Engineer: What is the starting design, and how does it sit on its target?
The target is a bacterial PemK-like protein: MVGEIYLAQIYFTDLSEYKIRPVLIVKELGDDCMCLQLTSQLNYDGILITNNDLFDGYLKKDSMILMPKNFTLHKSILKKYLARIKLDLIERIMNQLCKALGCV
The binder is an antibody Fv: VH: QVQLQESGPGLVKPSETLSLTCTVSGGSIDDYLWSWIRQPPGKGLEWIGYIHVDGLTFYNPSLKSRVTISVDTAKNQFSLNLNSVTAADTAVYYCARNGDDDEDDDYPLLSLDVWGQGTPVTVSS VL: DIVMTQSPLSLPVTPGEPASMSCRSSQSLLLGKGKNLLDWYLQKPGQSPQLLIYLASKRFSGVSDRFSGSGSGTNFTLKISRVEAEDVGVYYCMQDLQLPLTFGPGTKVDIK

Backbone model:
Amino acid sequence: MVGEIYLAQIYFTDLSEYKIRPVLIVKELGDDCMCLQLTSQLNYDGILITNNDLFDGYLKKDSMILMPKNFTLHKSILKKYLARIKLDLIERIMNQLCKALGCV
Amino acid sequence: QVQLQESGPGLVKPSETLSLTCTVSGGSIDDYLWSWIRQPPGKGLEWIGYIHVDGLTFYNPSLKSRVTISVDTAKNQFSLNLNSVTAADTAVYYCARNGDDDEDDDYPLLSLDVWGQGTPVTVSS
Amino acid sequence: DIVMTQSPLSLPVTPGEPASMSCRSSQSLLLGKGKNLLDWYLQKPGQSPQLLIYLASKRFSGVSDRFSGSGSGTNFTLKISRVEAEDVGVYYCMQDLQLPLTFGPGTKVDIK
């Protein structure tokens, strides 16, 4: 699961609505996982990923991995597998997430 | 308008590699995902996997260790290799296009909107 | 893997009459609001499959309006309003929610 990208139903409580969004799994937590959201809006701060960054699967559009915003999601809301990123990119993502959070 | 045609040997010996090629005409291979599907005699359909022109793939886990799908953009073709075949791999093999009619452009639909005619393959000594 | 089932497995029909068949998935195929990732295919005798319906209810280009798909979640129905001789064949449902893509066992439609 770590390094895999899924479509997920993300529920935003402030508007009582949800969106279908691609998320990258960065850590498994039993029946839950920690995820980072992807967006095709390339003007956001984050890490750009393209199909060249994938081990398998396919992304329809180049995407930004948004940081430091993250989600803890139950695995059942991961609806559709899209892709898996190359292993060396996971380490870069975790390092940049730590920097964005202010880890010392 | 877009047409797909499978080609390859109809008979393969056990333990050898099944190799098939799908030729795409009337359109470019570049804009779609492309799938292989098989149908054993008198049975239903089994999806084998897909490929994109960038070489990205996903394989059915039931076959993953034996399957390679590849693309040749210069020939407008994609191909299936299935290693170490047995009698259980006897089937009609289809290539197909994964069409994408998307109201929301965030992910591709994987509906199989154009199919080849199918090519029968028998695995026998 | 999502398991797809279909009923009936054999459906004798009379030309000019309606026909109906069903498809069930082992888990919900609903993605977001109202998108059900289910396709219907027809394999006529001696031919390759052809796409009829996608997203549970959308007719593919060139498909007769005699075909209609409905359902949501885990239960789906394909209807033919007036059967014609050219409708003979095996009808497969397929789910597009998870990889691997999986098909139902088919409903064989024959003229009675």

Analyst: Heavy-chain L33, H52 and P108 gather around Y58 in a target loop, and heavy-chain D100 forms a salt bridge with target K60. The light chain meets the target's strands, with L31 against I20 and K79, and D96 paired with K80. Numbering is sequential along each chain. All structures and binding effects here are computed, not measured.

Engineer: What does heavy-chain D105F with light-chain L31F/L97S do?

Analyst: Predicted binding is weaker. Heavy-chain D105 lay against target K61, and both light-chain leucines touched target K79. Removing a charge beside a lysine and reshaping these greasy contacts could each hurt, but the mutant cannot be placed reliably. The starting sequence remains the working design.

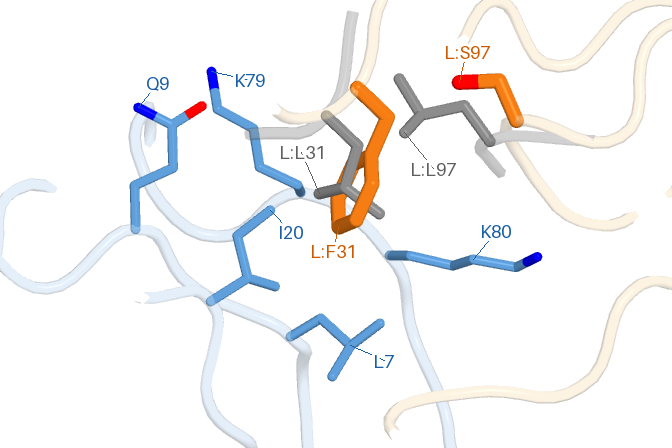
Light-chain L31F/L97S near target I20, K79 and K80, with old side chains gray, new ones orange and target residues blue. Only one of the repeated predictions is pictured each time, with dashes for its possible hydrogen bonds; the discussion ignores those that don't recur across predictions.

Engineer: And heavy-chain D104S with light-chain G32E?

Analyst: Predicted affinity increases, so this becomes the working design. In CDR-H3, D104 had no lasting contact, whereas S104 hydrogen-bonds through its backbone to target K60. In CDR-L1, G32's backbone bond to target Y18 gives way to E32 resting against I20. Light-chain L31 leaves target K79 for L7, and the backbones of light-chain L30 and L31 bond to target Q9. Both loops seem better seated, though neither mutation can claim the gain alone.

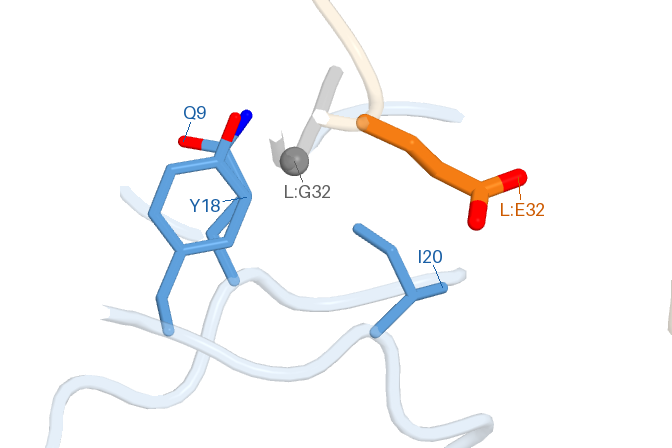
Light-chain G32E beside target Q9, Y18 and I20.

Engineer: What about heavy-chain Y50S, in CDR-H2?

Analyst: It is predicted to be deleterious. The tyrosine only grazed target G57, Y58 and L82, and serine loses steady touch with them. Heavy-chain F58 also shifts from target Y81 toward G57 and Y58, suggesting that the tyrosine fills space and holds its neighbour in position.

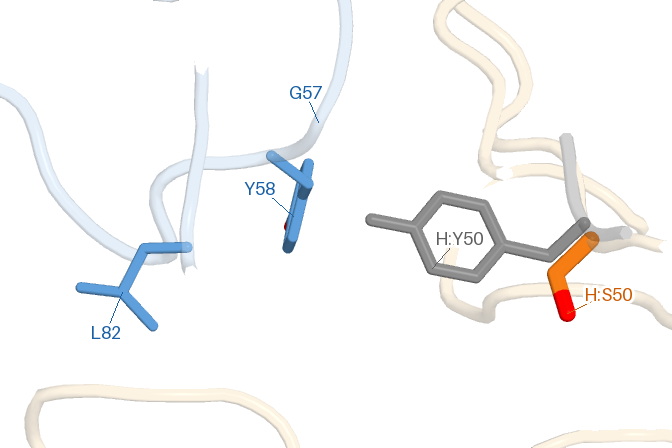
Heavy-chain Y50S near target G57, Y58 and L82.

Engineer: How does heavy-chain Y50I compare with the working design?

Analyst: Predicted binding is much weaker, with no dependable model of the complex. Isoleucine is hydrophobic, but shorter and branched near the backbone, so it probably cannot reproduce the ring's fit beside target Y58. Tyrosine stays.

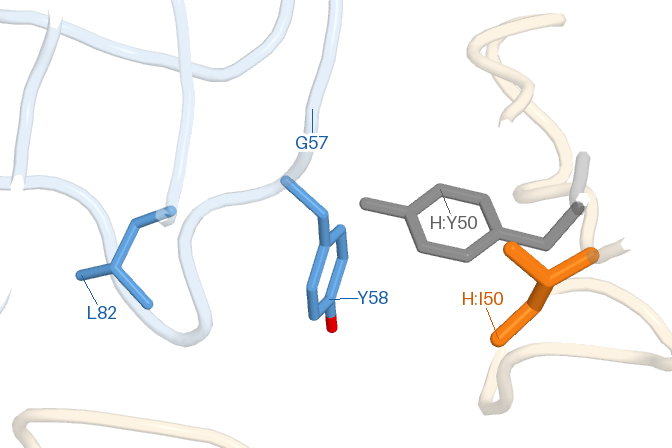
Heavy-chain Y50I with target G57, Y58 and L82.

Engineer: What happens with heavy-chain D105N and light-chain E32D/L37F?

Analyst: Predicted affinity decreases sharply. Heavy-chain D105 skimmed target K60 and K61, while light-chain E32 and L37 leaned on target I20 and K80, respectively. The mutant removes a charge, shortens a side chain and adds a ring, and its uncertain placement leaves the cause open.

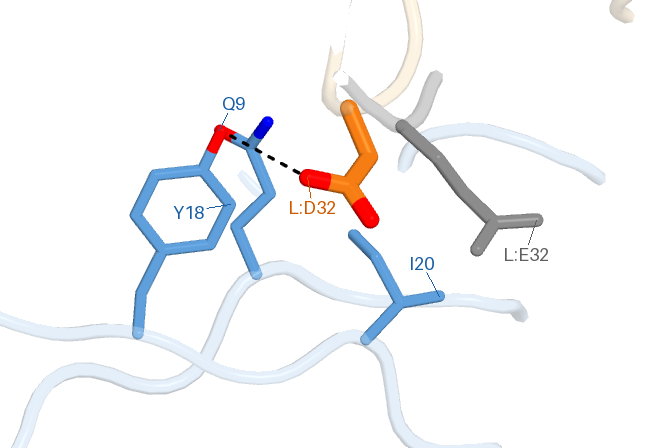
Light-chain E32D near target Q9, Y18 and I20.

Engineer: And heavy-chain Y50M/D106E?

Analyst: The pair is predicted to be strongly deleterious, and no trustworthy arrangement emerges. D106 had only glancing contact with target K60, K61 and L82. Losing the ring at heavy-chain 50 fits the serine and isoleucine results, though the longer acid may contribute.

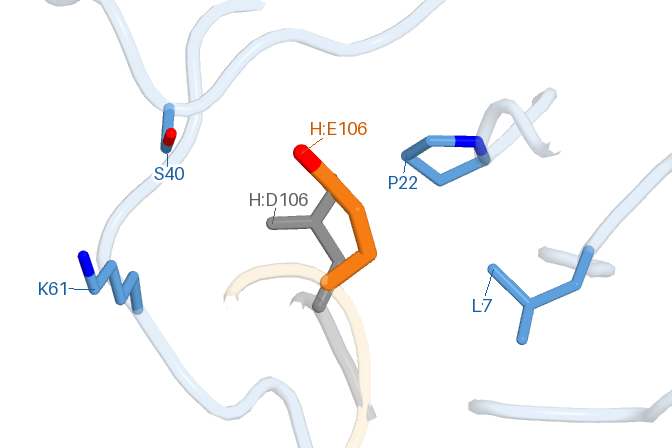
Heavy-chain D106E among target L7, P22, S40 and K61.

Engineer: What of heavy-chain L56R/L110P with light-chain L31G?

Analyst: Predicted binding is far weaker. Heavy-chain L56 touched target N51 and L54, and heavy-chain L110 brushed K80. Light-chain L31 lay against target L7, I20 and K80, with backbone bonds to Q9 and Y18. Glycine strips that side chain away, arginine adds bulk and charge, and proline constrains CDR-H3. Any could matter, and the new contacts are unresolved.

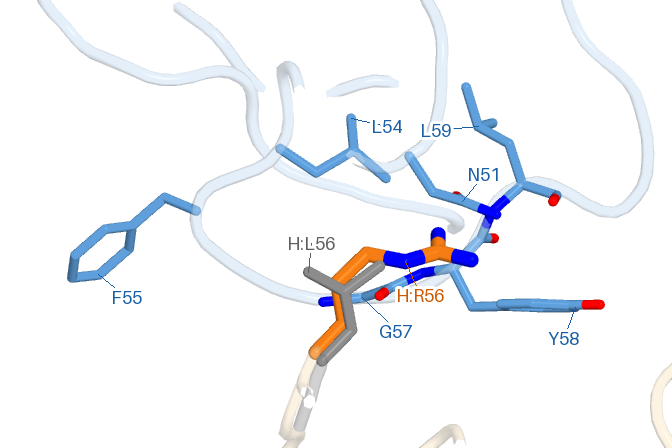
Heavy-chain L56R, overlaid on the earlier design's pose, near target N51, L54 and Y58.

Engineer: How does heavy-chain D100Y with light-chain E32L fare?

Analyst: Predicted affinity decreases greatly. Tyrosine cannot keep heavy-chain D100's salt bridge to target K60, and leucine replaces the light-chain glutamate against target I20. Dropping acids on this lysine-rich face may be costly, but the binding mode is too uncertain to tell.

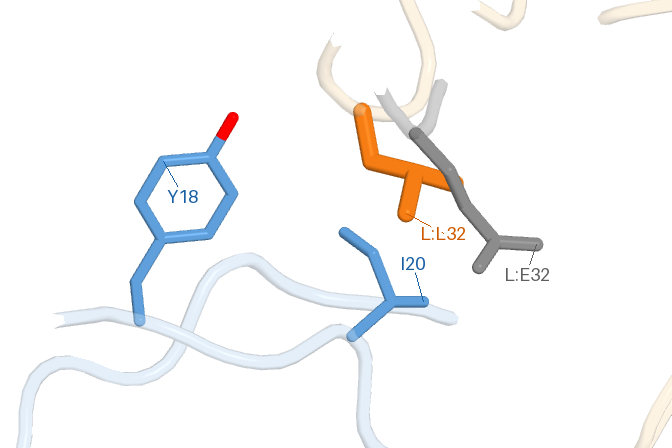
Light-chain E32L beside target Y18 and I20.

Engineer: What does heavy-chain H52S do?

Analyst: It is predicted to be neutral. Serine touches target Y58 as histidine did, so this CDR-H2 position apparently does not need a ring. The working design keeps histidine.

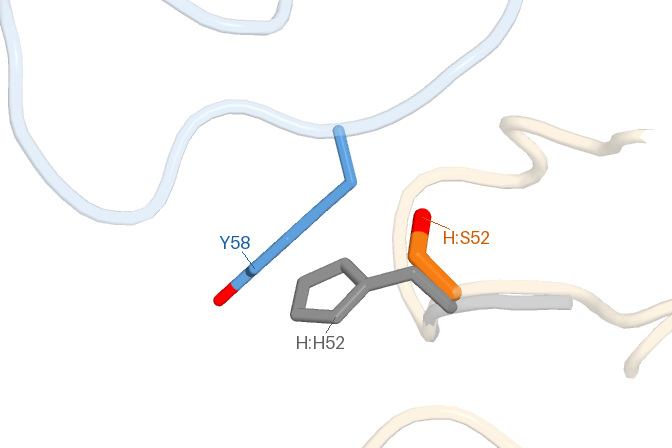
Heavy-chain H52S next to target Y58.

Engineer: And heavy-chain L56A, in the same loop?

Analyst: Predicted binding is much stronger, and this is the new working design. Leucine contacted target N51 and L54; alanine keeps N51 and meets Y58. Heavy-chain Y50 now settles against target G57 and Y58 and hydrogen-bonds to the Y58 backbone, although light-chain L30 loses its bond to target Q9. The smaller side chain probably lets CDR-H2 sit closer to the target loop.

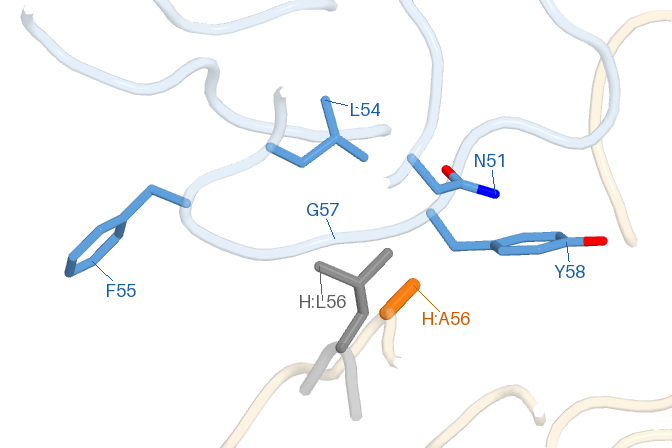
Heavy-chain L56A near target N51, L54 and Y58.

Engineer: What about heavy-chain P108L with light-chain L37Y?

Analyst: This mutant is predicted to be highly deleterious. Heavy-chain P108 rested on target Y58, and light-chain L37 on target K80. Both replacements are larger, so crowding is plausible, but there is no credible structure to confirm it.

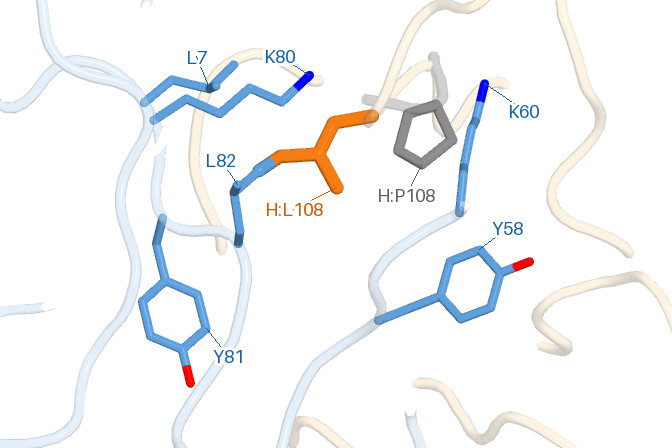
Heavy-chain P108L near target Y58, K60 and K80.

Engineer: And heavy-chain T57H/P108S with light-chain D96E?

Analyst: The combination is predicted to be beneficial and is carried forward. Heavy-chain H57 keeps threonine's backbone-to-backbone bond with target G57, while heavy-chain S108 only skims target Y58 and K60. Light-chain E96 retains the backbone bond to target K80 but loses the salt bridge. Heavy-chain D106 gains contact with target P22, and heavy-chain Y50 loses its G57 contact and its bond to Y58. These contacts do not clearly explain the gain, and no mutation is isolated.

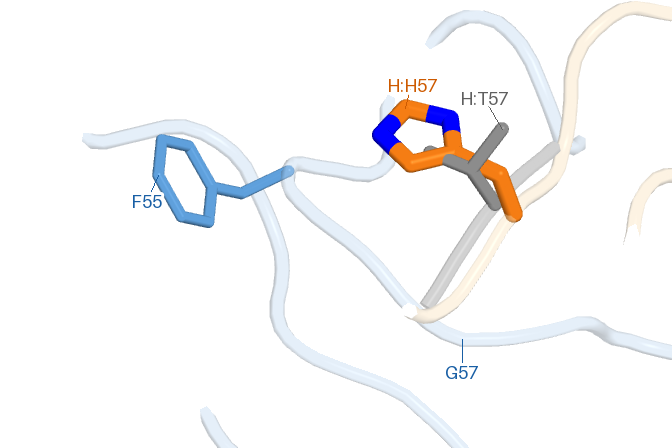
Heavy-chain T57H beside target F55 and G57.

Engineer: What does heavy-chain L33V/F58H change?

Analyst: Predicted affinity is essentially unchanged, so the working design stands. Valine still touches target Y58. Heavy-chain F58 lay against target D56 and Y81; histidine gives up Y81 but hydrogen-bonds to D56, while light-chain Q98 loses its bond to the Y81 backbone. The gains and losses may cancel.

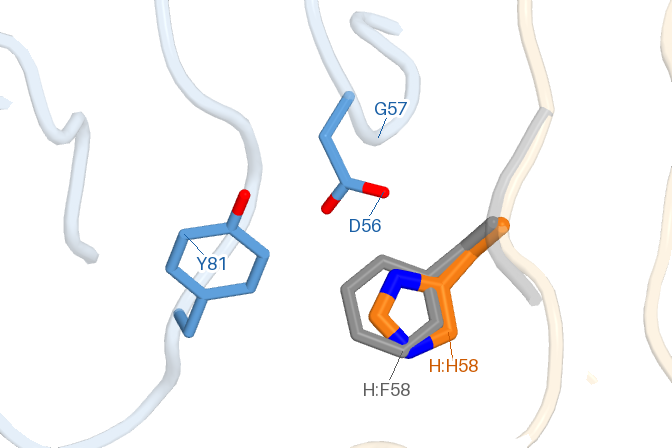
Heavy-chain F58H near target D56, G57 and Y81.

Engineer: And heavy-chain D105E/D106G/S108L?

Analyst: Predicted binding is weaker. D105 had a salt bridge to target K61 and D106 touched P22; neither replacement holds a contact, and heavy-chain S104 loses its bond to target K60. Heavy-chain L108 does fit against target Y58 and Y50 regains G57, while light-chain L97 trades its backbone bond to target K80 for contact with K79 and K80. The loosened CDR-H3 probably outweighs the new packing.

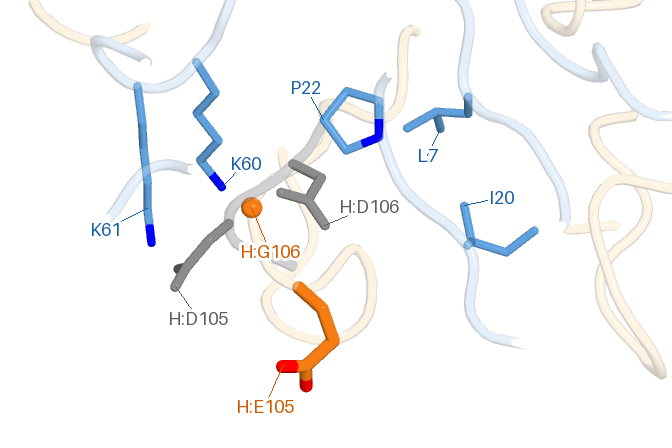
Heavy-chain D105E/D106G near target P22, K60 and K61.

Engineer: Which design comes out best overall?

Analyst: The one with heavy-chain L56A/T57H/D104S/P108S and light-chain G32E/D96E. Its predicted binding is far stronger than the start's, and its interface is modelled with confidence.
Its sequence is: VH: QVQLQESGPGLVKPSETLSLTCTVSGGSIDDYLWSWIRQPPGKGLEWIGYIHVDGAHFYNPSLKSRVTISVDTAKNQFSLNLNSVTAADTAVYYCARNGDDDESDDYSLLSLDVWGQGTPVTVSS VL: DIVMTQSPLSLPVTPGEPASMSCRSSQSLLLEKGKNLLDWYLQKPGQSPQLLIYLASKRFSGVSDRFSGSGSGTNFTLKISRVEAEDVGVYYCMQELQLPLTFGPGTKVDIK

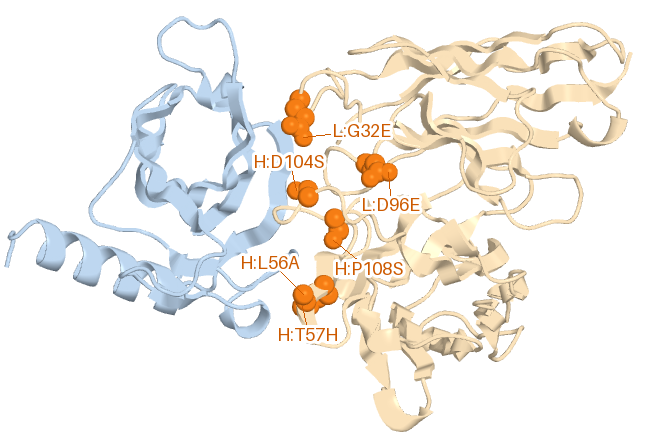
The final complex, with the target pale blue, the binder pale orange and side chains that differ from the start as orange spheres.

Engineer: So what does this target want from a binder?

Analyst: The predictions favor a close fit around target Y58, supplied by heavy-chain L33, Y50, H52 and A56. The clearest preferences are tyrosine at heavy-chain 50 and a small side chain at 56, whereas 52 tolerates serine. Heavy-chain 57 grips target G57 through its backbone, with either threonine or histidine.

In CDR-H3, they favor S104 with its backbone at target K60, aspartates at 105 and 106 facing K61 and P22, and Y107 against L7. On the light chain, they favor leucines at 31 and 37 against target L7, I20 and K80, glutamate at 32 beside Y18 and I20, and CDR-L3 hydrogen bonds along K79 to Y81. These preferences are less certain, since they rest on modelled contacts and combined mutations.

The predictions argue against replacing heavy-chain Y50 with a non-aromatic residue and, more tentatively, against enlarging light-chain 31 or 37 or altering the CDR-H3 aspartates at 100, 105 and 106.